# Fitting a minibinder to the side of an FHA domain

The surface this binder covers is built largely from beta strands, bordered by loops and short helices, and it mixes hydrophobic side chains with polar and charged ones. It belongs to an FHA domain-containing protein from Cyanophyceae.

Target sequence: MADYSRVWATQTRRCSHPDRQWTIGRQKDCSIILRDRYVSRVHAVINSFLFANQPLYFIADYHSRNGTLINGLLIRHSTLLHHEDVIGIGRALLVFYYPEMFNEIDASMLSQLNKVSTSSVPWVG

The 82-residue starting minibinder: PPLPLDPDEPFFVVFQWGDDGYVLVSVISGRRTYELGRPADDDDDDRRRRRRRFLRRLYRRFRRRFPPRFRRWFRRLLRRLR

Backbone model:
């Protein structure tokens, strides 16, 4: 049977990219600033990693007071963002728009990426 | 003016809750924030039509991903923009 888990793990380790990190929060030095009292100073972090020459983006809640929602569901771990995901932070909604995501990745690889994201890809901070 | 978006990077369309529901306030691409005018601001008809078309495309693409109360509110927003 194919070793997609082994290939995925190798690419994850090699694709970490610290310059592609975005912070979301109330604090003025965040990459995405949300002026909302229900948003923590640093509320969430987005990290990108290269997979088959395509960056993919993972969001993790940074111990926020009110949590981070993806499509209405509270996330507990670093979570792969899919094109058109709706991110809920405080009273703000952010829609992640990344149409090229599905043009370059086959369904098998995407399934393995989702499996790894639910098993908590480490946030590098 | 058109948004100078990098085709290789994702972007975020940001909605914030206000007194009259969710308001589109910005589009964020890379490190840049493109503030969008309020729908009732001093807009000409062309700007209003472009904004409505963009929001309608956004709604059609995201309708399954939005919470029910957001969908009701968003449809009402589209009617107000005509």

All structures and outcomes here are computed predictions, and none has been checked by experiment. Each trial makes substitutions in the parent, the best binder so far, and is compared with it. The first parent is the starting design, which cannot be placed reliably on the target.

## Trial 1

Problem: What do Pro10Asp, in a loop, and Phe62Tyr, in the first helix, do to the binder?

Solution: The pair is predicted to be deleterious. Both substitutions add polarity, but neither parent nor variant has a reliable pose, so contacts cannot explain the decline.

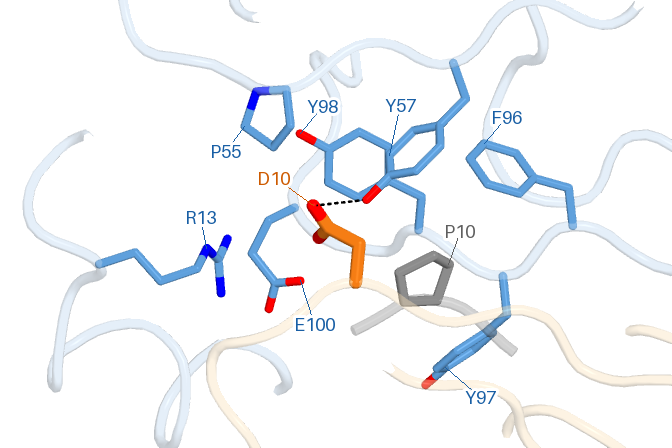
Binder Pro10Asp is shown with the old side chain in gray, the new one in orange, and target residues including Tyr57, Phe96 and Tyr98 in blue. Dashes in these pictures mark polar contacts in a single prediction; a bond that most other predictions lack is treated as absent in the text.

## Trial 2

Problem: What follows from Trp17Leu in the first strand, Ser26Ala in the second and Arg61Phe in the first helix?

Solution: The combination is predicted to be neutral, and the parent stays. Trimming the strand side chains and removing a helix charge leaves the binder's placement uncertain.

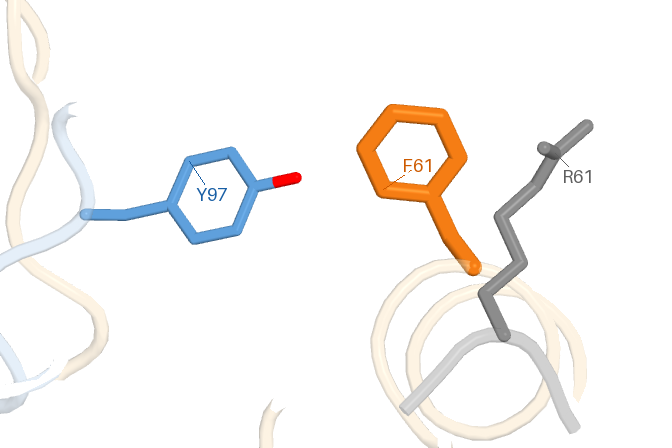
Binder Arg61Phe appears with target Tyr97, with the old binder laid onto the new pose.

## Trial 3

Problem: How does Phe15Arg, in the first strand, fare with Arg61Lys in the first helix?

Solution: Predicted affinity is lower. Trading an aromatic ring for a charge is the more drastic change, but without a dependable pose the cause remains open.

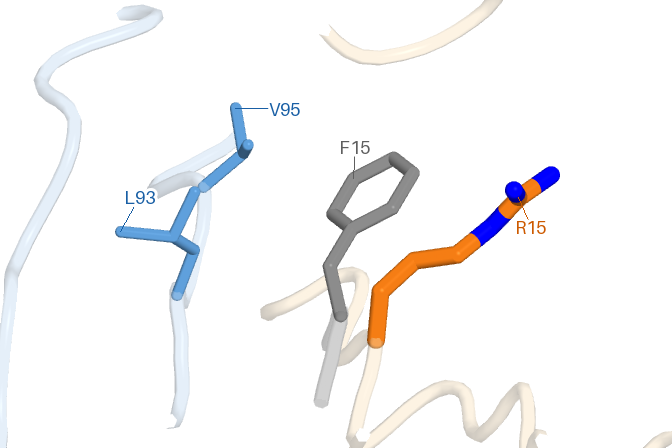
Binder Phe15Arg is drawn with target Leu93 and Val95.

## Trial 4

Problem: What happens with the loop substitutions Pro10Leu and Gly30Tyr?

Solution: They are predicted to be deleterious, so the starting design remains the parent. Replacing proline and glycine alters a loop's backbone preferences, though there are no trustworthy contacts to interpret.

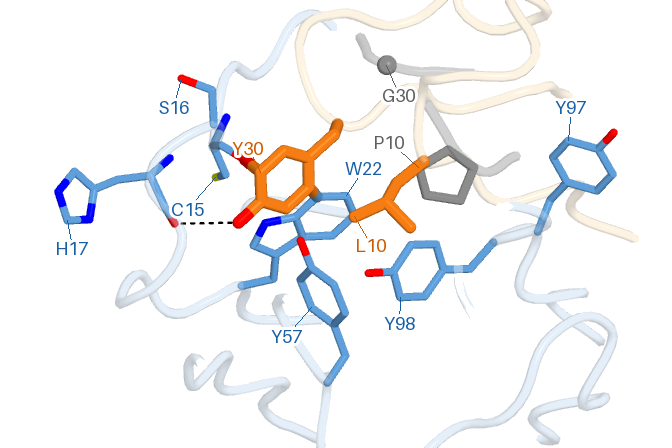
Binder Pro10Leu and Gly30Tyr appear with target residues including His17, Trp22, Tyr57 and Tyr98.

## Trial 5

Problem: What about leucine at two other loop positions, Pro4Leu and Phe66Leu?

Solution: Predicted affinity is higher, and both substitutions carry forward in a new parent. The binder now has a defined pose, with its Leu66 against target Leu93 and its Leu4 just grazing target Asn114. Leucine against leucine is a natural hydrophobic match, although either substitution could be responsible for the gain.

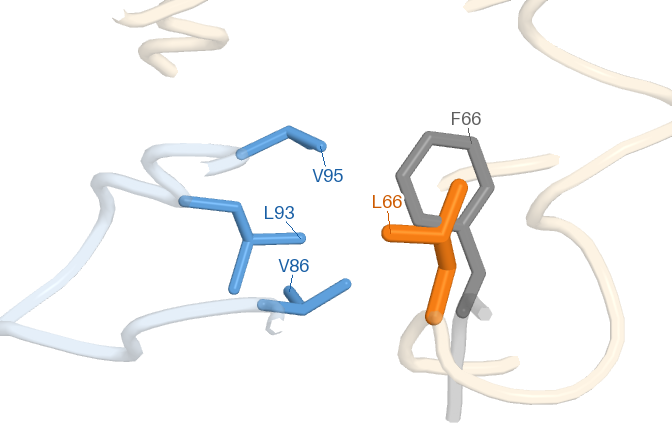
Binder Phe66Leu is shown with target Val86, Leu93 and Val95.

## Trial 6

Problem: How does this parent respond to Val14Leu in the first strand and Tyr34Asn in the third?

Solution: Predicted affinity is far lower. In the parent, binder Val14 rests on target Leu94 and binder Tyr34 on target Ser119, whereas the variant has no settled pose. Leucine favors strands less than valine does, and asparagine lacks tyrosine's broad ring, so either may loosen the fit.

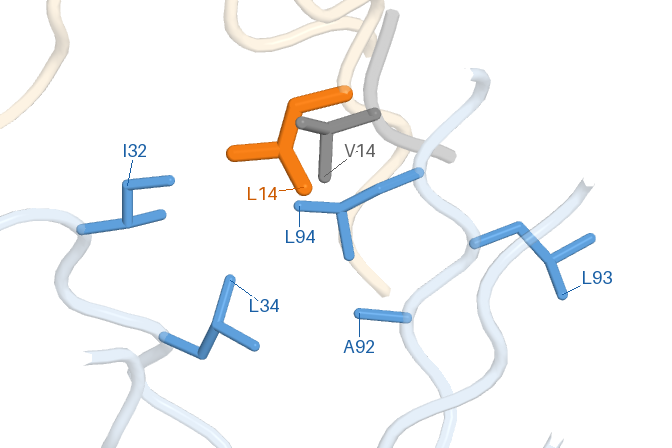
Binder Val14Leu appears with target residues including Ile32, Leu34 and Leu94.

## Trial 7

Problem: What comes of Gln16Ile in the first strand together with Leu66Tyr in a loop?

Solution: The pair is predicted to be strongly deleterious. The parent's Gln16 lies against target Leu34 and Ala92, and its Leu66 against target Leu93, but the variant cannot be placed confidently. Designs with phenylalanine at binder position 66 also lack a clear pose, hinting that a ring fits poorly there, though no trial isolates this.

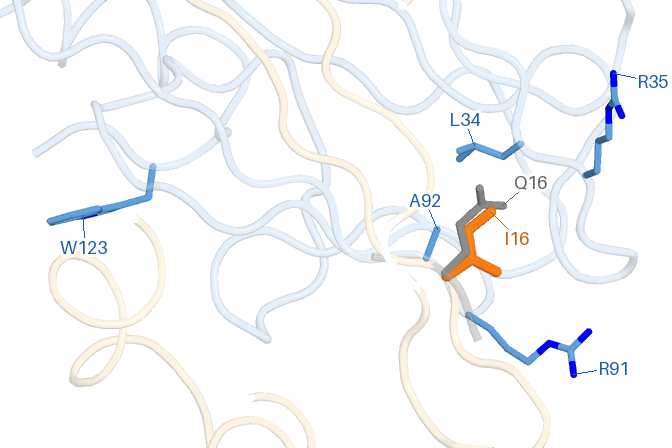
Binder Gln16Ile is drawn with target residues including Leu34, Arg35 and Ala92.

## Trial 8

Problem: What is the effect of Ile28Arg in the second strand and Phe54Ser in the first helix?

Solution: Predicted affinity is much lower, and the pose becomes uncertain. In the parent, binder Ile28 meets target Ile32, while binder Phe54 covers target Met109, Gln112 and Leu113. A charged arginine and a small, polar serine are probably poor partners for these largely hydrophobic patches.

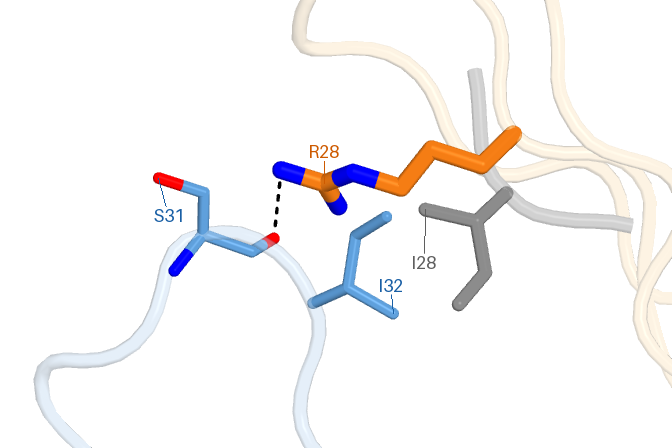
Binder Ile28Arg is shown with target Ser31 and Ile32.

## Trial 9

Problem: Where do Phe15Ser in the first strand and Arg51Pro in the first helix lead?

Solution: They are predicted to be strongly deleterious, leaving no reliable pose. The parent's Phe15 hydrogen-bonds to target Leu93, backbone to backbone, and leans on target Leu93 and Val95. Serine gives up that hydrophobic cover. Binder Arg51 has no steady target contact in the parent, but proline there could disrupt the helix.

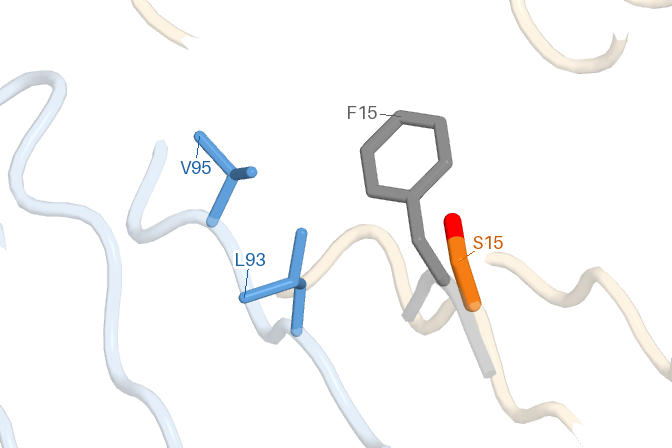
Binder Phe15Ser appears with target Leu93 and Val95.

## Trial 10

Problem: How do Leu3Gln, in the N-terminal loop, and Tyr34His, in the third strand, compare with the parent?

Solution: The variant has lower predicted affinity and an uncertain placement. The parent's Leu3 touches target Leu113 and Ser117, and its Tyr34 touches target Ser119. Both replacements offer less nonpolar surface, which may weaken packing along the target's C-terminal stretch.

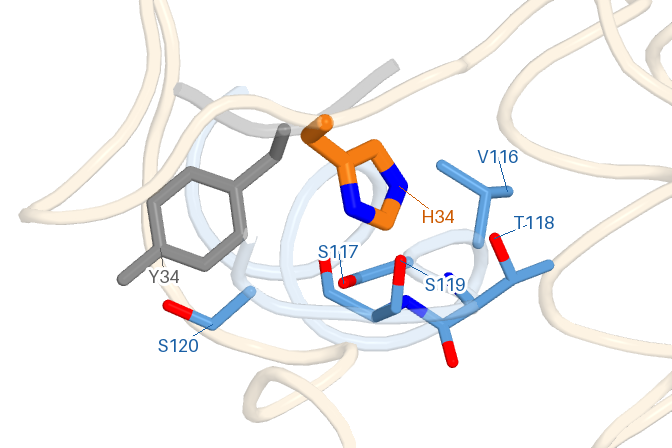
Binder Tyr34His is shown with target Val116 through Ser120, with the variant laid onto the parent's pose.

## Trial 11

Problem: What results from Leu5Gln in the N-terminal loop, Phe12Trp in the first strand and Tyr34Thr in the third?

Solution: The set is predicted to be deleterious, with no clear pose. The parent's Phe12 nestles among target Trp22, Ile32, Ile46, Ile87, Leu94 and Phe96, where tryptophan may be too bulky. Disturbing binder Leu5 on target Leu110, or binder Tyr34 on target Ser119, could also contribute.

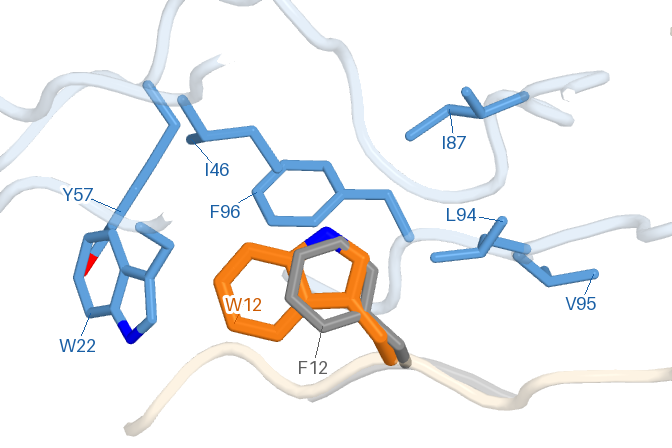
Binder Phe12Trp is drawn with target residues including Trp22, Ile46, Ile87 and Phe96.

## Trial 12

Problem: What if the loop and third-strand positions from trial 10 grow larger, with Leu3Phe and Tyr34Trp?

Solution: Predicted affinity is again lower. The parent's pose, with binder Leu3 on target Leu113 and Ser117 and binder Tyr34 on target Ser119, gives way to an uncertain one. Since polar and bulky pairs both lose ground, shape may matter alongside hydrophobicity.

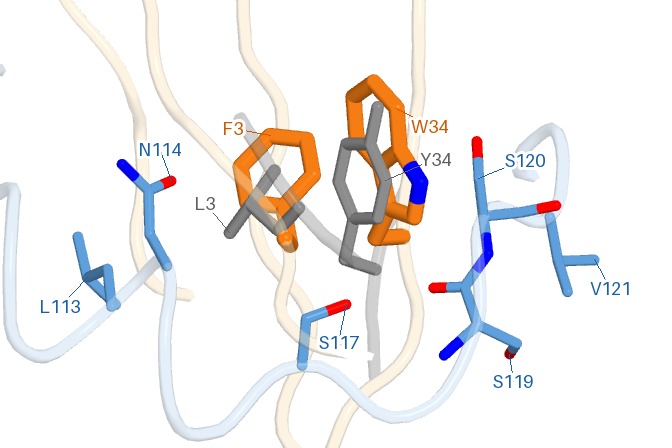
Binder Leu3Phe and Tyr34Trp appear with target residues including Leu113, Ser117 and Ser119, with the variant laid onto the parent's pose.

## Trial 13

Problem: How does the binder take Val13Arg in the first strand and Arg50Lys in the first helix?

Solution: This pair is predicted to be deleterious, and the placement becomes unreliable. The parent's Val13 pairs its backbone with target Val95 and sits against target Tyr97, while its Arg50 makes no lasting target contact. The likelier cause is the long, charged arginine replacing a compact, strand-favoring valine.

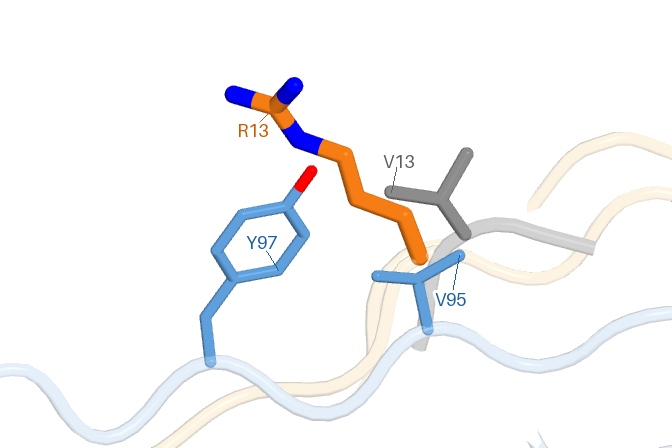
Binder Val13Arg is shown with target Val95 and Tyr97.

## Trial 14

Problem: What do Leu4Asp in the N-terminal loop, Ser26Thr in the second strand and Arg65Phe in the first helix do together?

Solution: They are predicted to be strongly beneficial, and all three pass into the new parent. Binder Arg65 hydrogen-bonds to the backbone of target Glu84 and touches target Val86. Phenylalanine gives up that bond but spreads across target Asn71, Val86 and Leu93, plausibly a better match for this mostly nonpolar patch.

Binder Thr26, with its extra methyl group, reaches target Trp123, where serine has no steady contact. Binder position 4 only brushes target Asn114 before and after, and binder Phe15 loses its contact with target Val95. The new packing suggests that positions 65 and 26 drive the gain, but their shares cannot be separated.

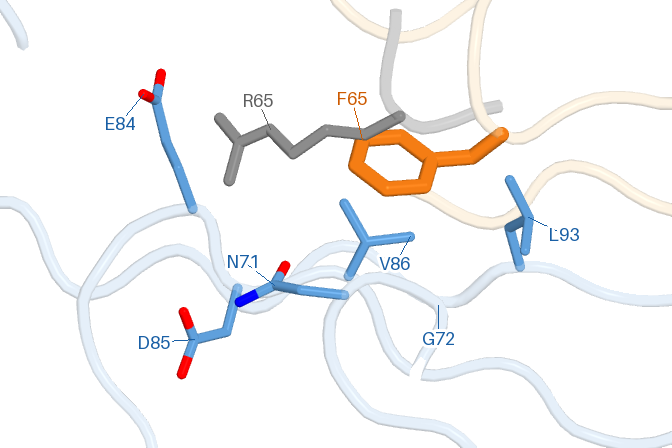
Binder Arg65Phe appears with target residues including Asn71, Glu84, Val86 and Leu93.

## Trial 15

Problem: What happens with Phe12Leu in the first strand and Leu81Trp in the second helix?

Solution: Predicted affinity is far lower. Binder Phe12 contacts target Ile32, Ile46 and Phe96, whereas leucine meets target Leu94 and Phe96, perhaps underfilling the pocket. As the pose shifts, binder Phe15 regains target Val95, but binder Leu3 and Phe11 lose target Leu113, and binder Trp17 loses target Ala92. Neither residue at binder position 81 steadily touches the target.

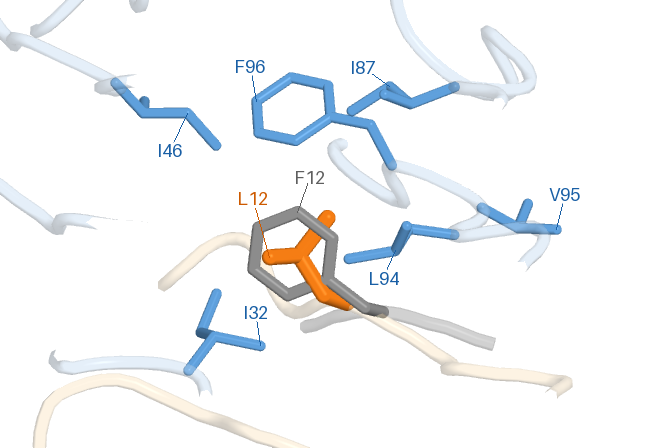
Binder Phe12Leu is drawn with target residues including Ile32, Ile46, Leu94 and Phe96.

## Trial 16

Problem: What if Phe12Leu instead accompanies Phe11Tyr, next door in the first strand?

Solution: This too is predicted to be strongly deleterious. Binder Tyr11 keeps the backbone bond and packing with target Tyr97 but loses target Leu110 and Leu113, which may disfavor its hydroxyl. Binder Leu12 again gains target Leu94 and loses Ile46.

The shifted pose pulls binder Leu3 and Leu5 off the target helix. New contacts apparently fail to compensate: binder Phe15 meets target Val95, and binder Gln16 and Ile28 hydrogen-bond to target Arg35 and Trp22, respectively. Phe12Leu is the shared suspect here and in trial 15, though it is never tried alone.

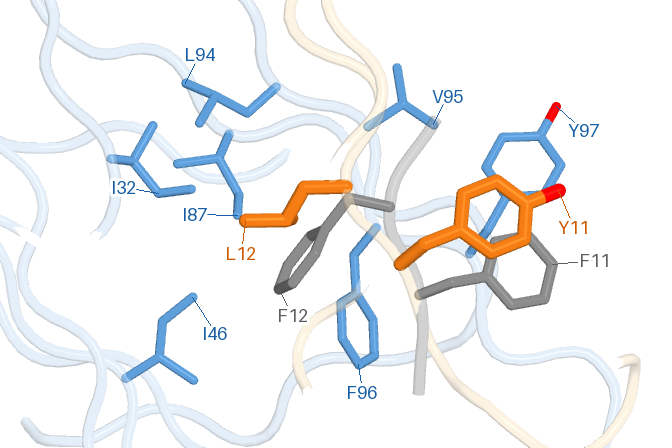
Binder Phe12Leu and Phe11Tyr appear with target residues including Ile46, Phe96 and Tyr97.

## Trial 17

Problem: How do Phe15Met and Trp17Asp, both in the first strand, affect the design?

Solution: Much lower predicted affinity results. Binder Met15 retains the backbone bond to target Leu93 but loses the packing against it. Binder Trp17 pairs its backbone with target Arg91 and covers target Arg91, Ala92 and Leu93, while aspartate merely skims that arginine. The pose also shifts, separating binder Leu5 from target Leu110 and Leu113, and binder Phe11 from target Leu110. Aromatic surface seems more useful here than a complementary charge.

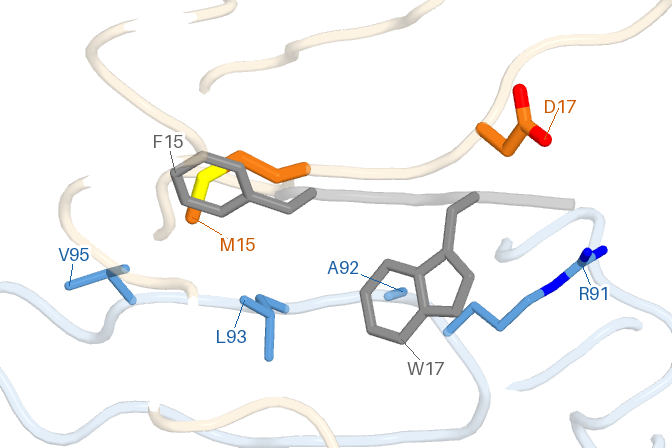
Binder Phe15Met and Trp17Asp are shown with target Arg91, Ala92, Leu93 and Val95.

## What this target wants from a binder

The best design comes from trial 14 and differs from the start by Pro4Asp, Ser26Thr, Arg65Phe and Phe66Leu. Its predicted affinity is far higher, and its interface is modelled with confidence.

Final sequence: PPLDLDPDEPFFVVFQWGDDGYVLVTVISGRRTYELGRPADDDDDDRRRRRRRFLRRLYRRFRRFLPPRFRRWFRRLLRRLR

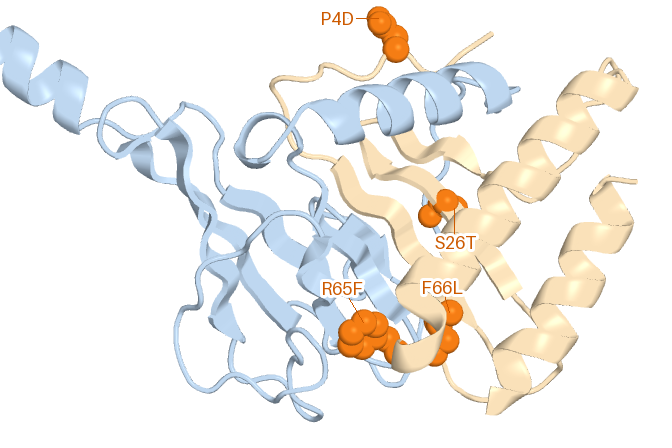
The whole final complex shows the target in pale blue and the binder in pale orange, with side chains that differ from the start as orange spheres.

The predictions favor a binder strand that pairs with the target's, with binder Phe11, Val13, Phe15 and Trp17 hydrogen-bonded through the backbone to target Tyr97, Val95, Leu93 and Arg91. Along it, they favor phenylalanine at 11, 12 and 15, compact valines at 13 and 14, and tryptophan at 17.

Around that strand, the favored contacts are mostly hydrophobic. Binder Phe65 and Leu66 cover target Leu93, binder Leu3, Leu5 and Phe54 hold the target helix around Leu113, and binder Thr26 and Ile28 meet target Trp123 and Ile32. Salt bridges link binder Asp19 to target Arg91 and binder Arg61 to target Glu84.

Because substitutions always come in groups, advice on any single position is an inference. Within that limit, the predictions argue against putting polar or charged groups on the hydrophobic contacts, resizing binder Phe12, replacing binder Tyr34, placing a ring at binder position 66, or adding proline within the binder's first helix.